The target is the FAD assembly factor SdhE from Pseudomonadota.

Target sequence: METRKRKLKFRAWRRGFREMDLLMGSFADKHIAAFGESELDEFERLLIVPDWEVYAWLIGQTPIPDNQRGPVLDQLIAFRYAAQAG

Starting binder: SSELVKEIKRVIKDEDKSASELIDAATRLFRKLLRLKRRKGKDVKADRRFLRIVRRYFYKHLDNGADEEELKADIKRFIRMIKPKVKKALQ

Co-folded model of the target and the binder:
Amino acid sequence: METRKRKLKFRAWRRGFREMDLLMGSFADKHIAAFGESELDEFERLLIVPDWEVYAWLIGQTPIPDNQRGPVLDQLIAFRYAAQAG
Amino acid sequence: SSELVKEIKRVIKDEDKSASELIDAATRLFRKLLRLKRRKGKDVKADRRFLRIVRRYFYKHLDNGADEEELKADIKRFIRMIKPKVKKALQ
């Protein structure tokens, strides 16, 4: 569990472009400690989705697919909203 | 019928483009969408930023030696998302 959380946190900071590094990494730093297995599974899946596509969901360029909805994505959306000046 | 929608469909079906050529085609198609949105009075500042990020993502993966067929599929996913936006903008 703790090894998985540490590994996913490192992956969240290694997106390869600044906007997603800051967003995903900062989100993981704040929230991952509270994640159980189900949330970790969802978060890992989000990190596998191409970053341009996740970004497109977050800024409303494309609708979120039903099979990608979940509590972690909801938290990420809320996290981005608060980070933009609340 | 929209000529841009037809062009999008042709690019998606084209099996002969390299990943680099697909990124260029995707860029041109998205810029055509932006011009359409501007003619309809829409603000495209966020759309321009989004295109810049997407281009940077694709070129980074191209330069880092990503599997070409996987990268092409990912670029075609991006191109496919342009079509419903064109249809909405034409309404």
């Amino acid at each position: 569990m703790e090894t998985r959380k540490r590994k996913l946190k490192f992956r969240a900071w290694r997106r390869g472009f600044r906007e997603m590094d800051l967003l995903m990494g900062s989100f993981a730093d704040k929230h991952i400690a509270a994640f159980g297995e189900s949330e970790l599974d969802e978060f890992e899946r989000l990190l596998i989705v191409p970053d341009w596509e996740v970004y497109a969901w977050l800024i409303g360029q494309t609708p979120i697919p039903d099979n990608q909805r979940g509590p972690v994505l909801d938290q990420l959306i809320a996290f981005r909203y608060a980070a933009q000046a609340g | 019928s929209s000529e841009l929608v037809k062009e999008i469909k042709r690019v998606i079906k084209d099996e002969d483009k390299s990943a680099s050529e697909l990124i260029d085609a995707a860029t041109r198609l998205f810029r055509k969408l932006l011009r359409l949105k501007r003619r309809k009075g829409k603000d495209v500042k966020a759309d321009r930023r989004f295109l810049r990020i997407v281009r940077r993502y694709f070129y980074k993966h191209l330069d880092n030696g990503a599997d070409e067929e996987e990268l092409k599929a990912d670029i075609k996913r991006f191109i496919r998302m342009i079509k419903p936006k064109v249809k909405k903008a034409l309404q």

Every structure and outcome here is a computed prediction, with nothing measured in the laboratory.

The first variant carries R49A, Y57E and D74T. In the starting binder, R49 grazes target Y55, Y57 lies against target F17, P50, D51 and W52, and D74 touches target P50 and hydrogen-bonds to W52. The variant is predicted to bind more weakly and is dropped. E57 gains backbone hydrogen bonds but loses target F17, while T74 only brushes W52, suggesting that the new bonds cannot repay the lost contacts.

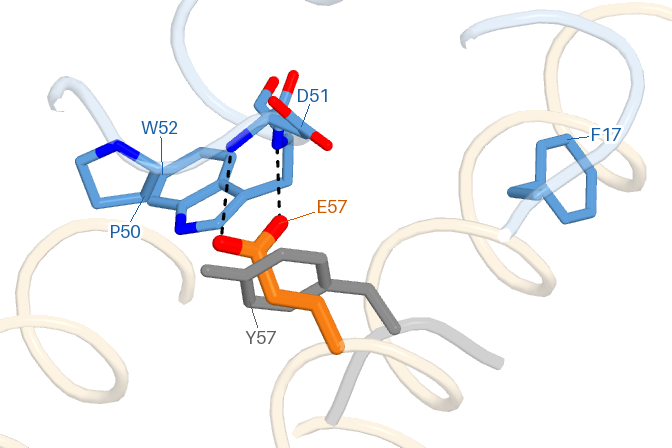
Y57E beside target F17, P50, D51 and W52, with the old side chain gray, the new one orange and target residues blue. The close-ups each come from a single predicted structure, whose polar contacts are dashed; the text goes by what most predictions agree on, which may be fewer bonds.

D47Q and F50T alter a hydrogen-bond partner of target Q61 and a ring resting on target Y55, A56, I59 and Q61. The pair is predicted to weaken binding greatly. No reliable pose emerges, perhaps because threonine cannot cover this largely nonpolar patch.

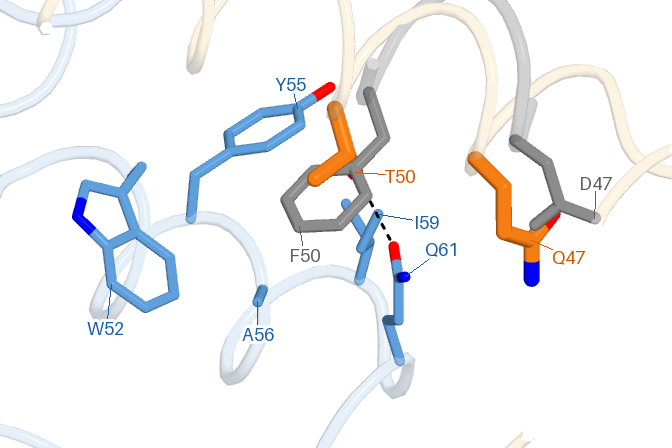
F50T and D47Q with target W52, Y55, A56, I59 and Q61.

Y57N and M81Q replace the tyrosine spanning target F17 and W52 and a methionine touching target T62. This variant underperforms badly in silico. Its placement is uncertain, and loss of the broad aromatic surface is a plausible cause.

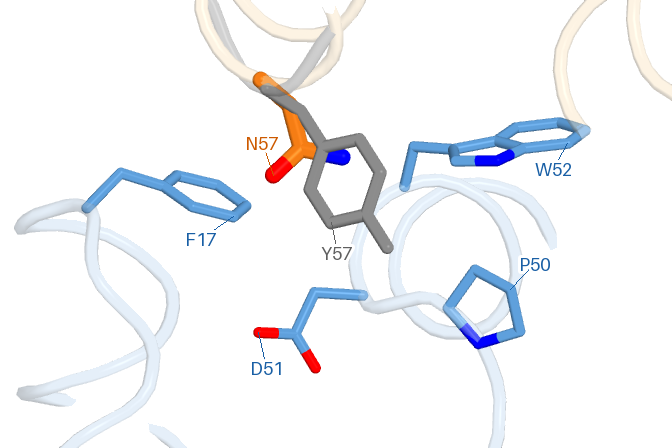
Y57N, overlaid on the earlier pose, with target F17, P50, D51 and W52.

D74N and M81T change that same methionine and the aspartate that bonds to target W52 close to the acidic E53. The variant is predicted to bind more tightly and becomes the current lead. N74 hydrogen-bonds to both target W52 and E53, while T81 still touches T62. The neutral amide probably turns a repulsion into an attraction, although neither mutation is tested alone.

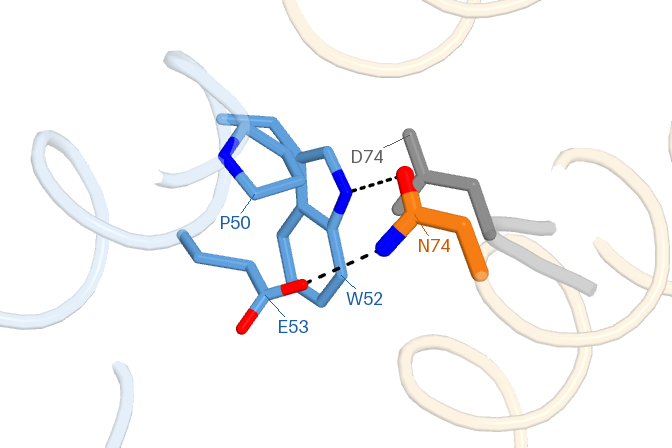
D74N with target P50, W52 and E53.

R49M, F50G and F78E affect the arginine skimming target Y55, the ring on the patch around target I59, and a ring against target W52. Together they are predicted to impair binding severely. No dependable complex forms in the model, consistent with stripping away two hydrophobic contacts.

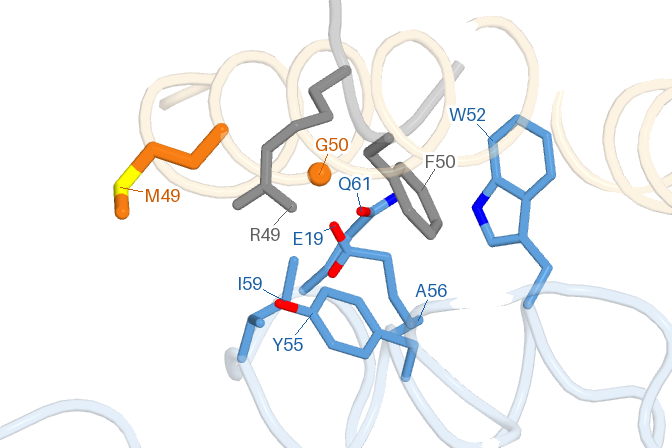
F50G and R49M with target E19, W52, Y55, A56, I59 and Q61.

D43G changes a loop residue with no lasting target contact, and D47K changes a hydrogen-bond partner of target Q61. The pair is predicted to improve binding, and both join the current lead. K47 keeps the bond, while binder K85 loses one to Q61. The contacts do not explain the gain, though shedding negative charge may suit a site with several acidic residues.

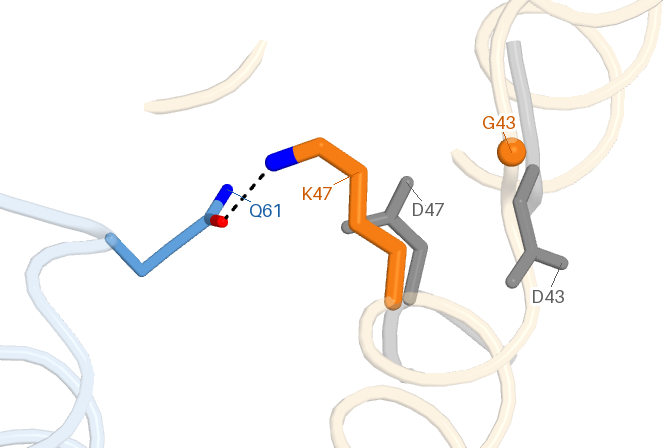
D47K and D43G with target Q61.

R77Y and K85Y replace an arginine salt-bridged to target E53 and a lysine bonded to the backbone of target Q61. They are predicted to diminish binding. Y85 preserves the lysine's contacts and Y77 leans on target W52 and E53, so the missing salt bridge is the likeliest cost.

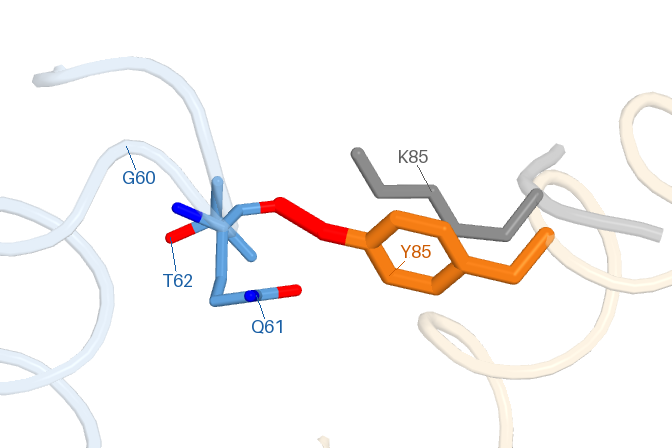
K85Y with target G60, Q61 and T62.

N74L, R77Y and F78W rework the binder's fourth helix where it meets target P50, W52 and E53. The variant is predicted to bind far more weakly than the current lead. It finds no convincing pose, possibly because hydrogen bonds and a salt bridge are removed while bulk is added.

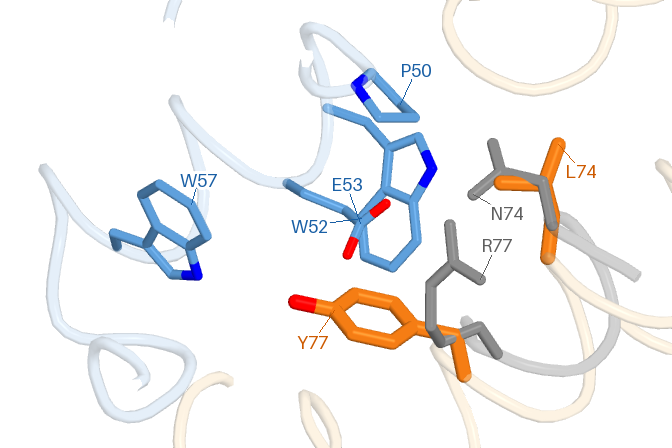
R77Y and N74L, overlaid on the earlier pose, with target P50, W52, E53 and W57.

R49L, V54L and K60R alter residues that respectively graze target Y55, touch W52 and touch G16. The variant underperforms in silico. L49 reaches target F17, E19 and Y55, L54 stays on W52, and R60 bonds to the G16 backbone. However, binder R56 loses its salt bridge to target E19, and binder Y57 and N74 lose some packing, which may outweigh the additions.

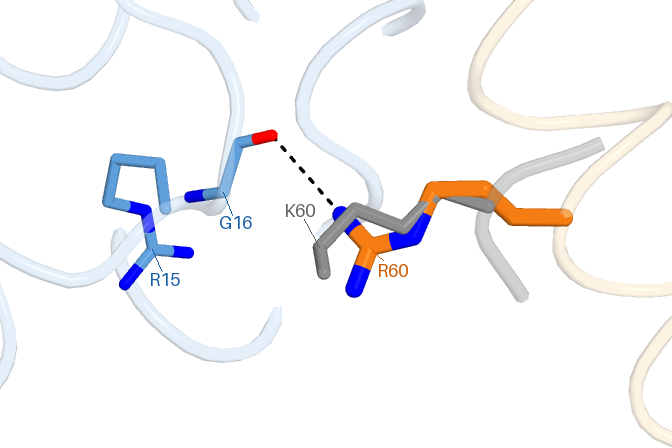
K60R with target R15 and G16.

Y57H and K60H replace the tyrosine across target F17, P50, D51 and W52 and the lysine beside target G16. They are predicted to weaken binding sharply. Both histidines keep the same neighbors, and binder R77 loses packing against target E53, which hardly explains so large a drop. A smaller, more polar ring at 57 may cover its site less well.

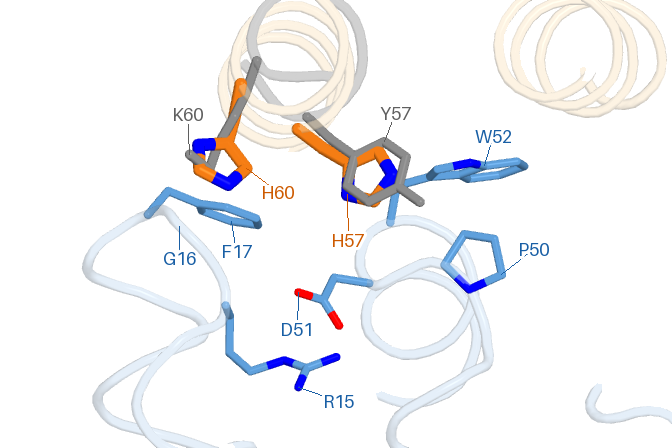
Y57H and K60H with target R15, G16, F17, P50, D51 and W52.

R49E, V54D and K85E put acids at positions next to target Y55, W52 and Q61, respectively. The variant is predicted to bind much more weakly. No trustworthy pose results. Burying a carboxylate against tryptophan and adding negative charge near an acidic surface are both likely penalties.

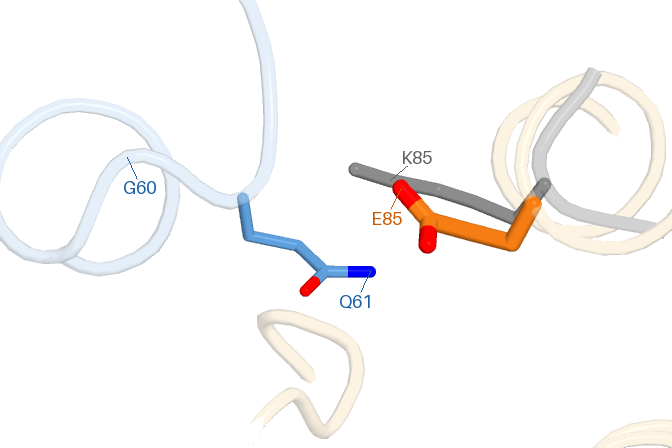
K85E, overlaid on the earlier pose, with target G60 and Q61.

K60H and N74Y change the lysine on target G16 and the amide bonded to target W52 and E53. The pair is predicted to diminish binding greatly. The binder's position becomes uncertain, perhaps because a bulky tyrosine cannot reproduce the asparagine's close hydrogen bonds.

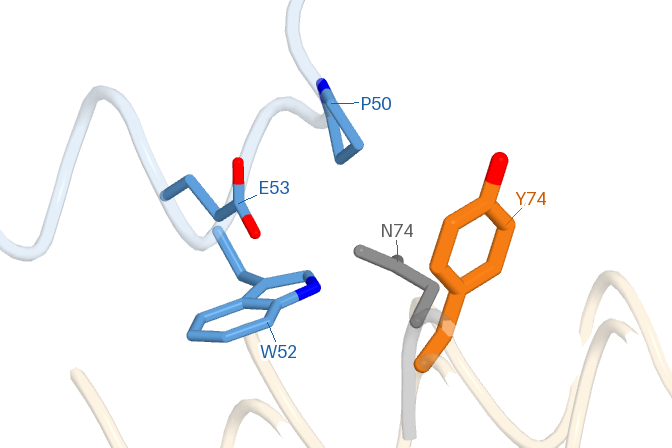
N74Y with target P50, W52 and E53.

I53W, K83L and P84A change an isoleucine lying on target F17, E19 and Y55, along with two fourth-helix residues that make no persistent target contact. The combination is predicted to boost binding and becomes the current lead. W53 keeps those neighbors, adds target M20 and W52, and hydrogen-bonds to E19, although binder K47 and V54 lose their contacts. The indole plausibly fills the site better, and removing proline may steady the helix, but the contributions cannot be separated.

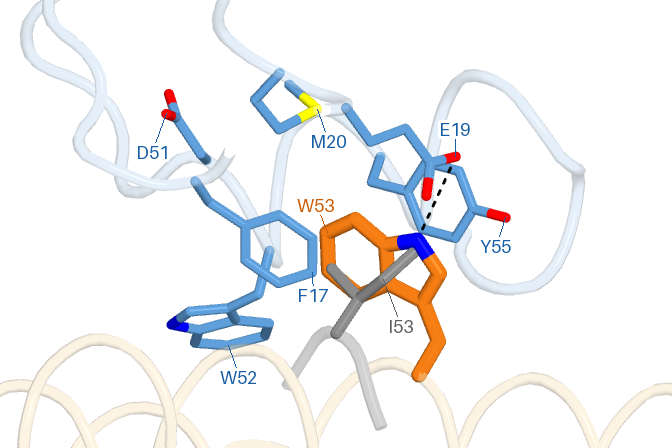
I53W with target F17, E19, M20, D51, W52 and Y55.

F50N and Y57G replace the ring on target Y55, A56, I59 and Q61 and the ring now on target F17, D51 and W52. The variant greatly underperforms the current lead in silico. It has no reliable pose, suggesting that binder W53 cannot make up for both flanking aromatics.

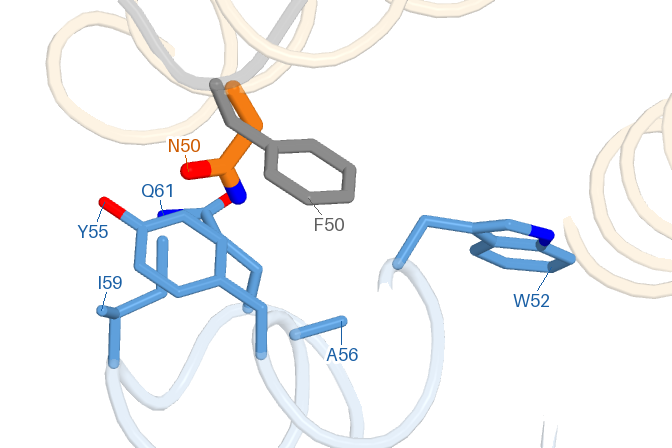
F50N, overlaid on the earlier pose, with target W52, Y55, A56, I59 and Q61.

A46K, R56V and N74D alter an alanine grazing target Q61, an arginine now resting on target F17, and the amide bonded to target W52. They are predicted to impair binding severely. K46 and V56 only brush the target, while D74 keeps the hydrogen bond. Reduced cover of target F17 and renewed repulsion near E53 may both contribute.

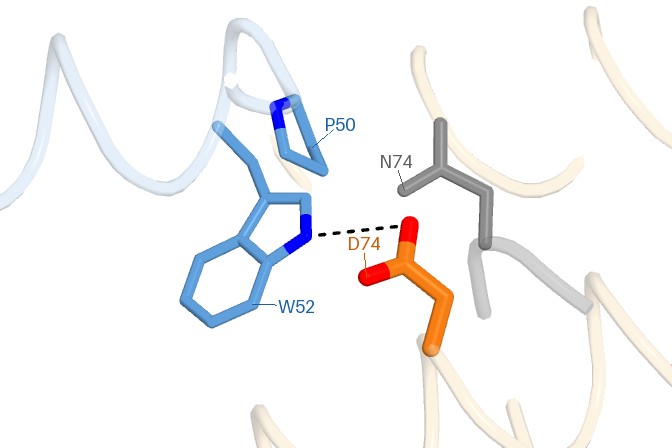
N74D with target P50 and W52.

R56Y and H61Y replace residues touching target F17 and G16, respectively. The variant is predicted to bind far more weakly. Neither tyrosine holds a target contact, and binder W53 loses its bond to target E19 and its packing on Y55. New contacts appear at target D51 and Q61, so the binder may have shifted into a poorer fit.

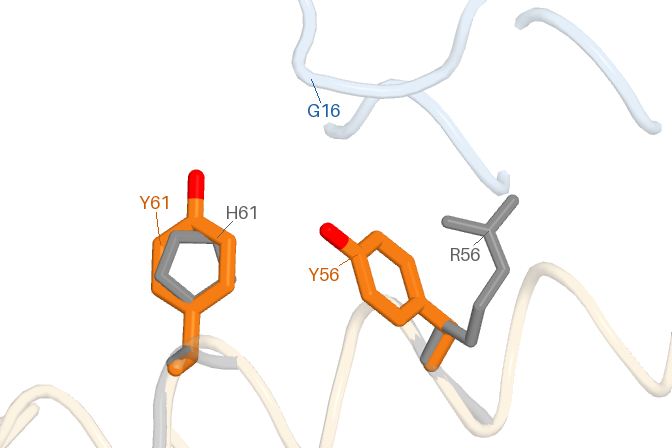
R56Y and H61Y with target G16, the old binder overlaid on the new pose.

F50L and Y57K exchange the ring on the target's I59 patch and the ring across target F17, D51 and W52. They are predicted to weaken binding drastically. No dependable pose remains, hinting that aliphatic chains cannot stand in for both flat rings, though leucine is not tested alone.

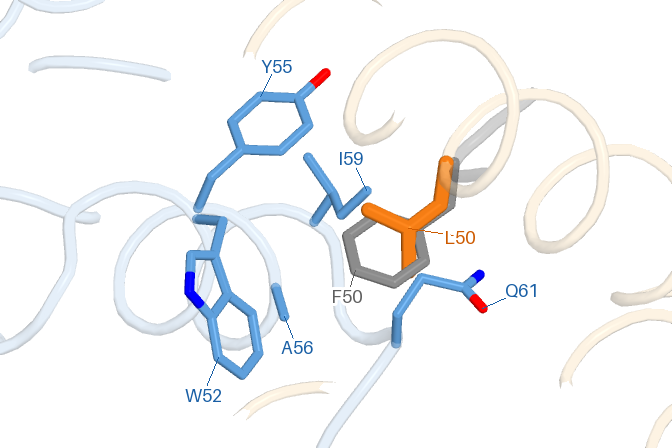
F50L, overlaid on the earlier pose, with target W52, Y55, A56, I59 and Q61.

The best design overall carries D43G, D47K, I53W, D74N, M81T, K83L and P84A. It has a confidently modelled interface and is predicted to bind far more tightly than the starting binder.

Final binder: SSELVKEIKRVIKDEDKSASELIDAATRLFRKLLRLKRRKGKGVKAKRRFLRWVRRYFYKHLDNGADEEELKANIKRFIRTILAKVKKALQ

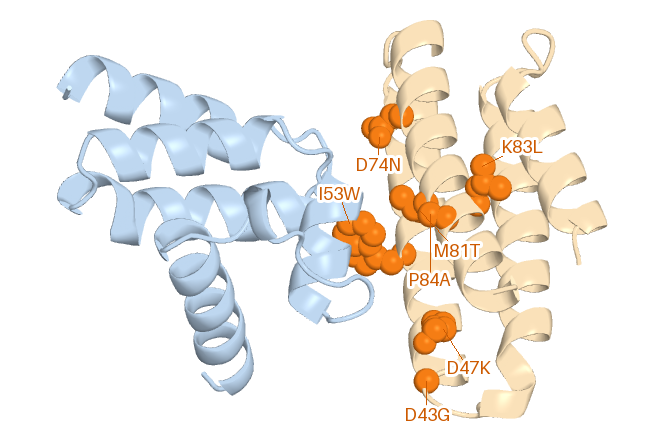
The final complex, with the target pale blue, the binder pale orange and side chains that differ from the start as orange spheres.

Against SdhE, the predictions favor a row of aromatic residues on the binder's third helix. F50 covers target Y55, A56 and I59, W53 lies against target F17, M20, W52 and Y55 while bonding to E19, and Y57 spans target F17, D51 and W52. Binder F58, F78 and T81 further surround target W52, the hub of the site. Beside this core, the favored polar residues are a small neutral amide at binder position 74, bonded to target W52, and an arginine at 77, paired with target E53. Binder R56, K60 and H61 cover the target's G16 and F17 loop.

The predictions disfavor smaller or more polar replacements at binder positions 50 and 57, acids facing target W52 and E53, large hydrophobic residues at 74, and tyrosines at 56, 61 and 77. Because every variant combines mutations, these preferences are inferences, firmest at positions 50 and 57, where every variant with a replacement underperforms in silico.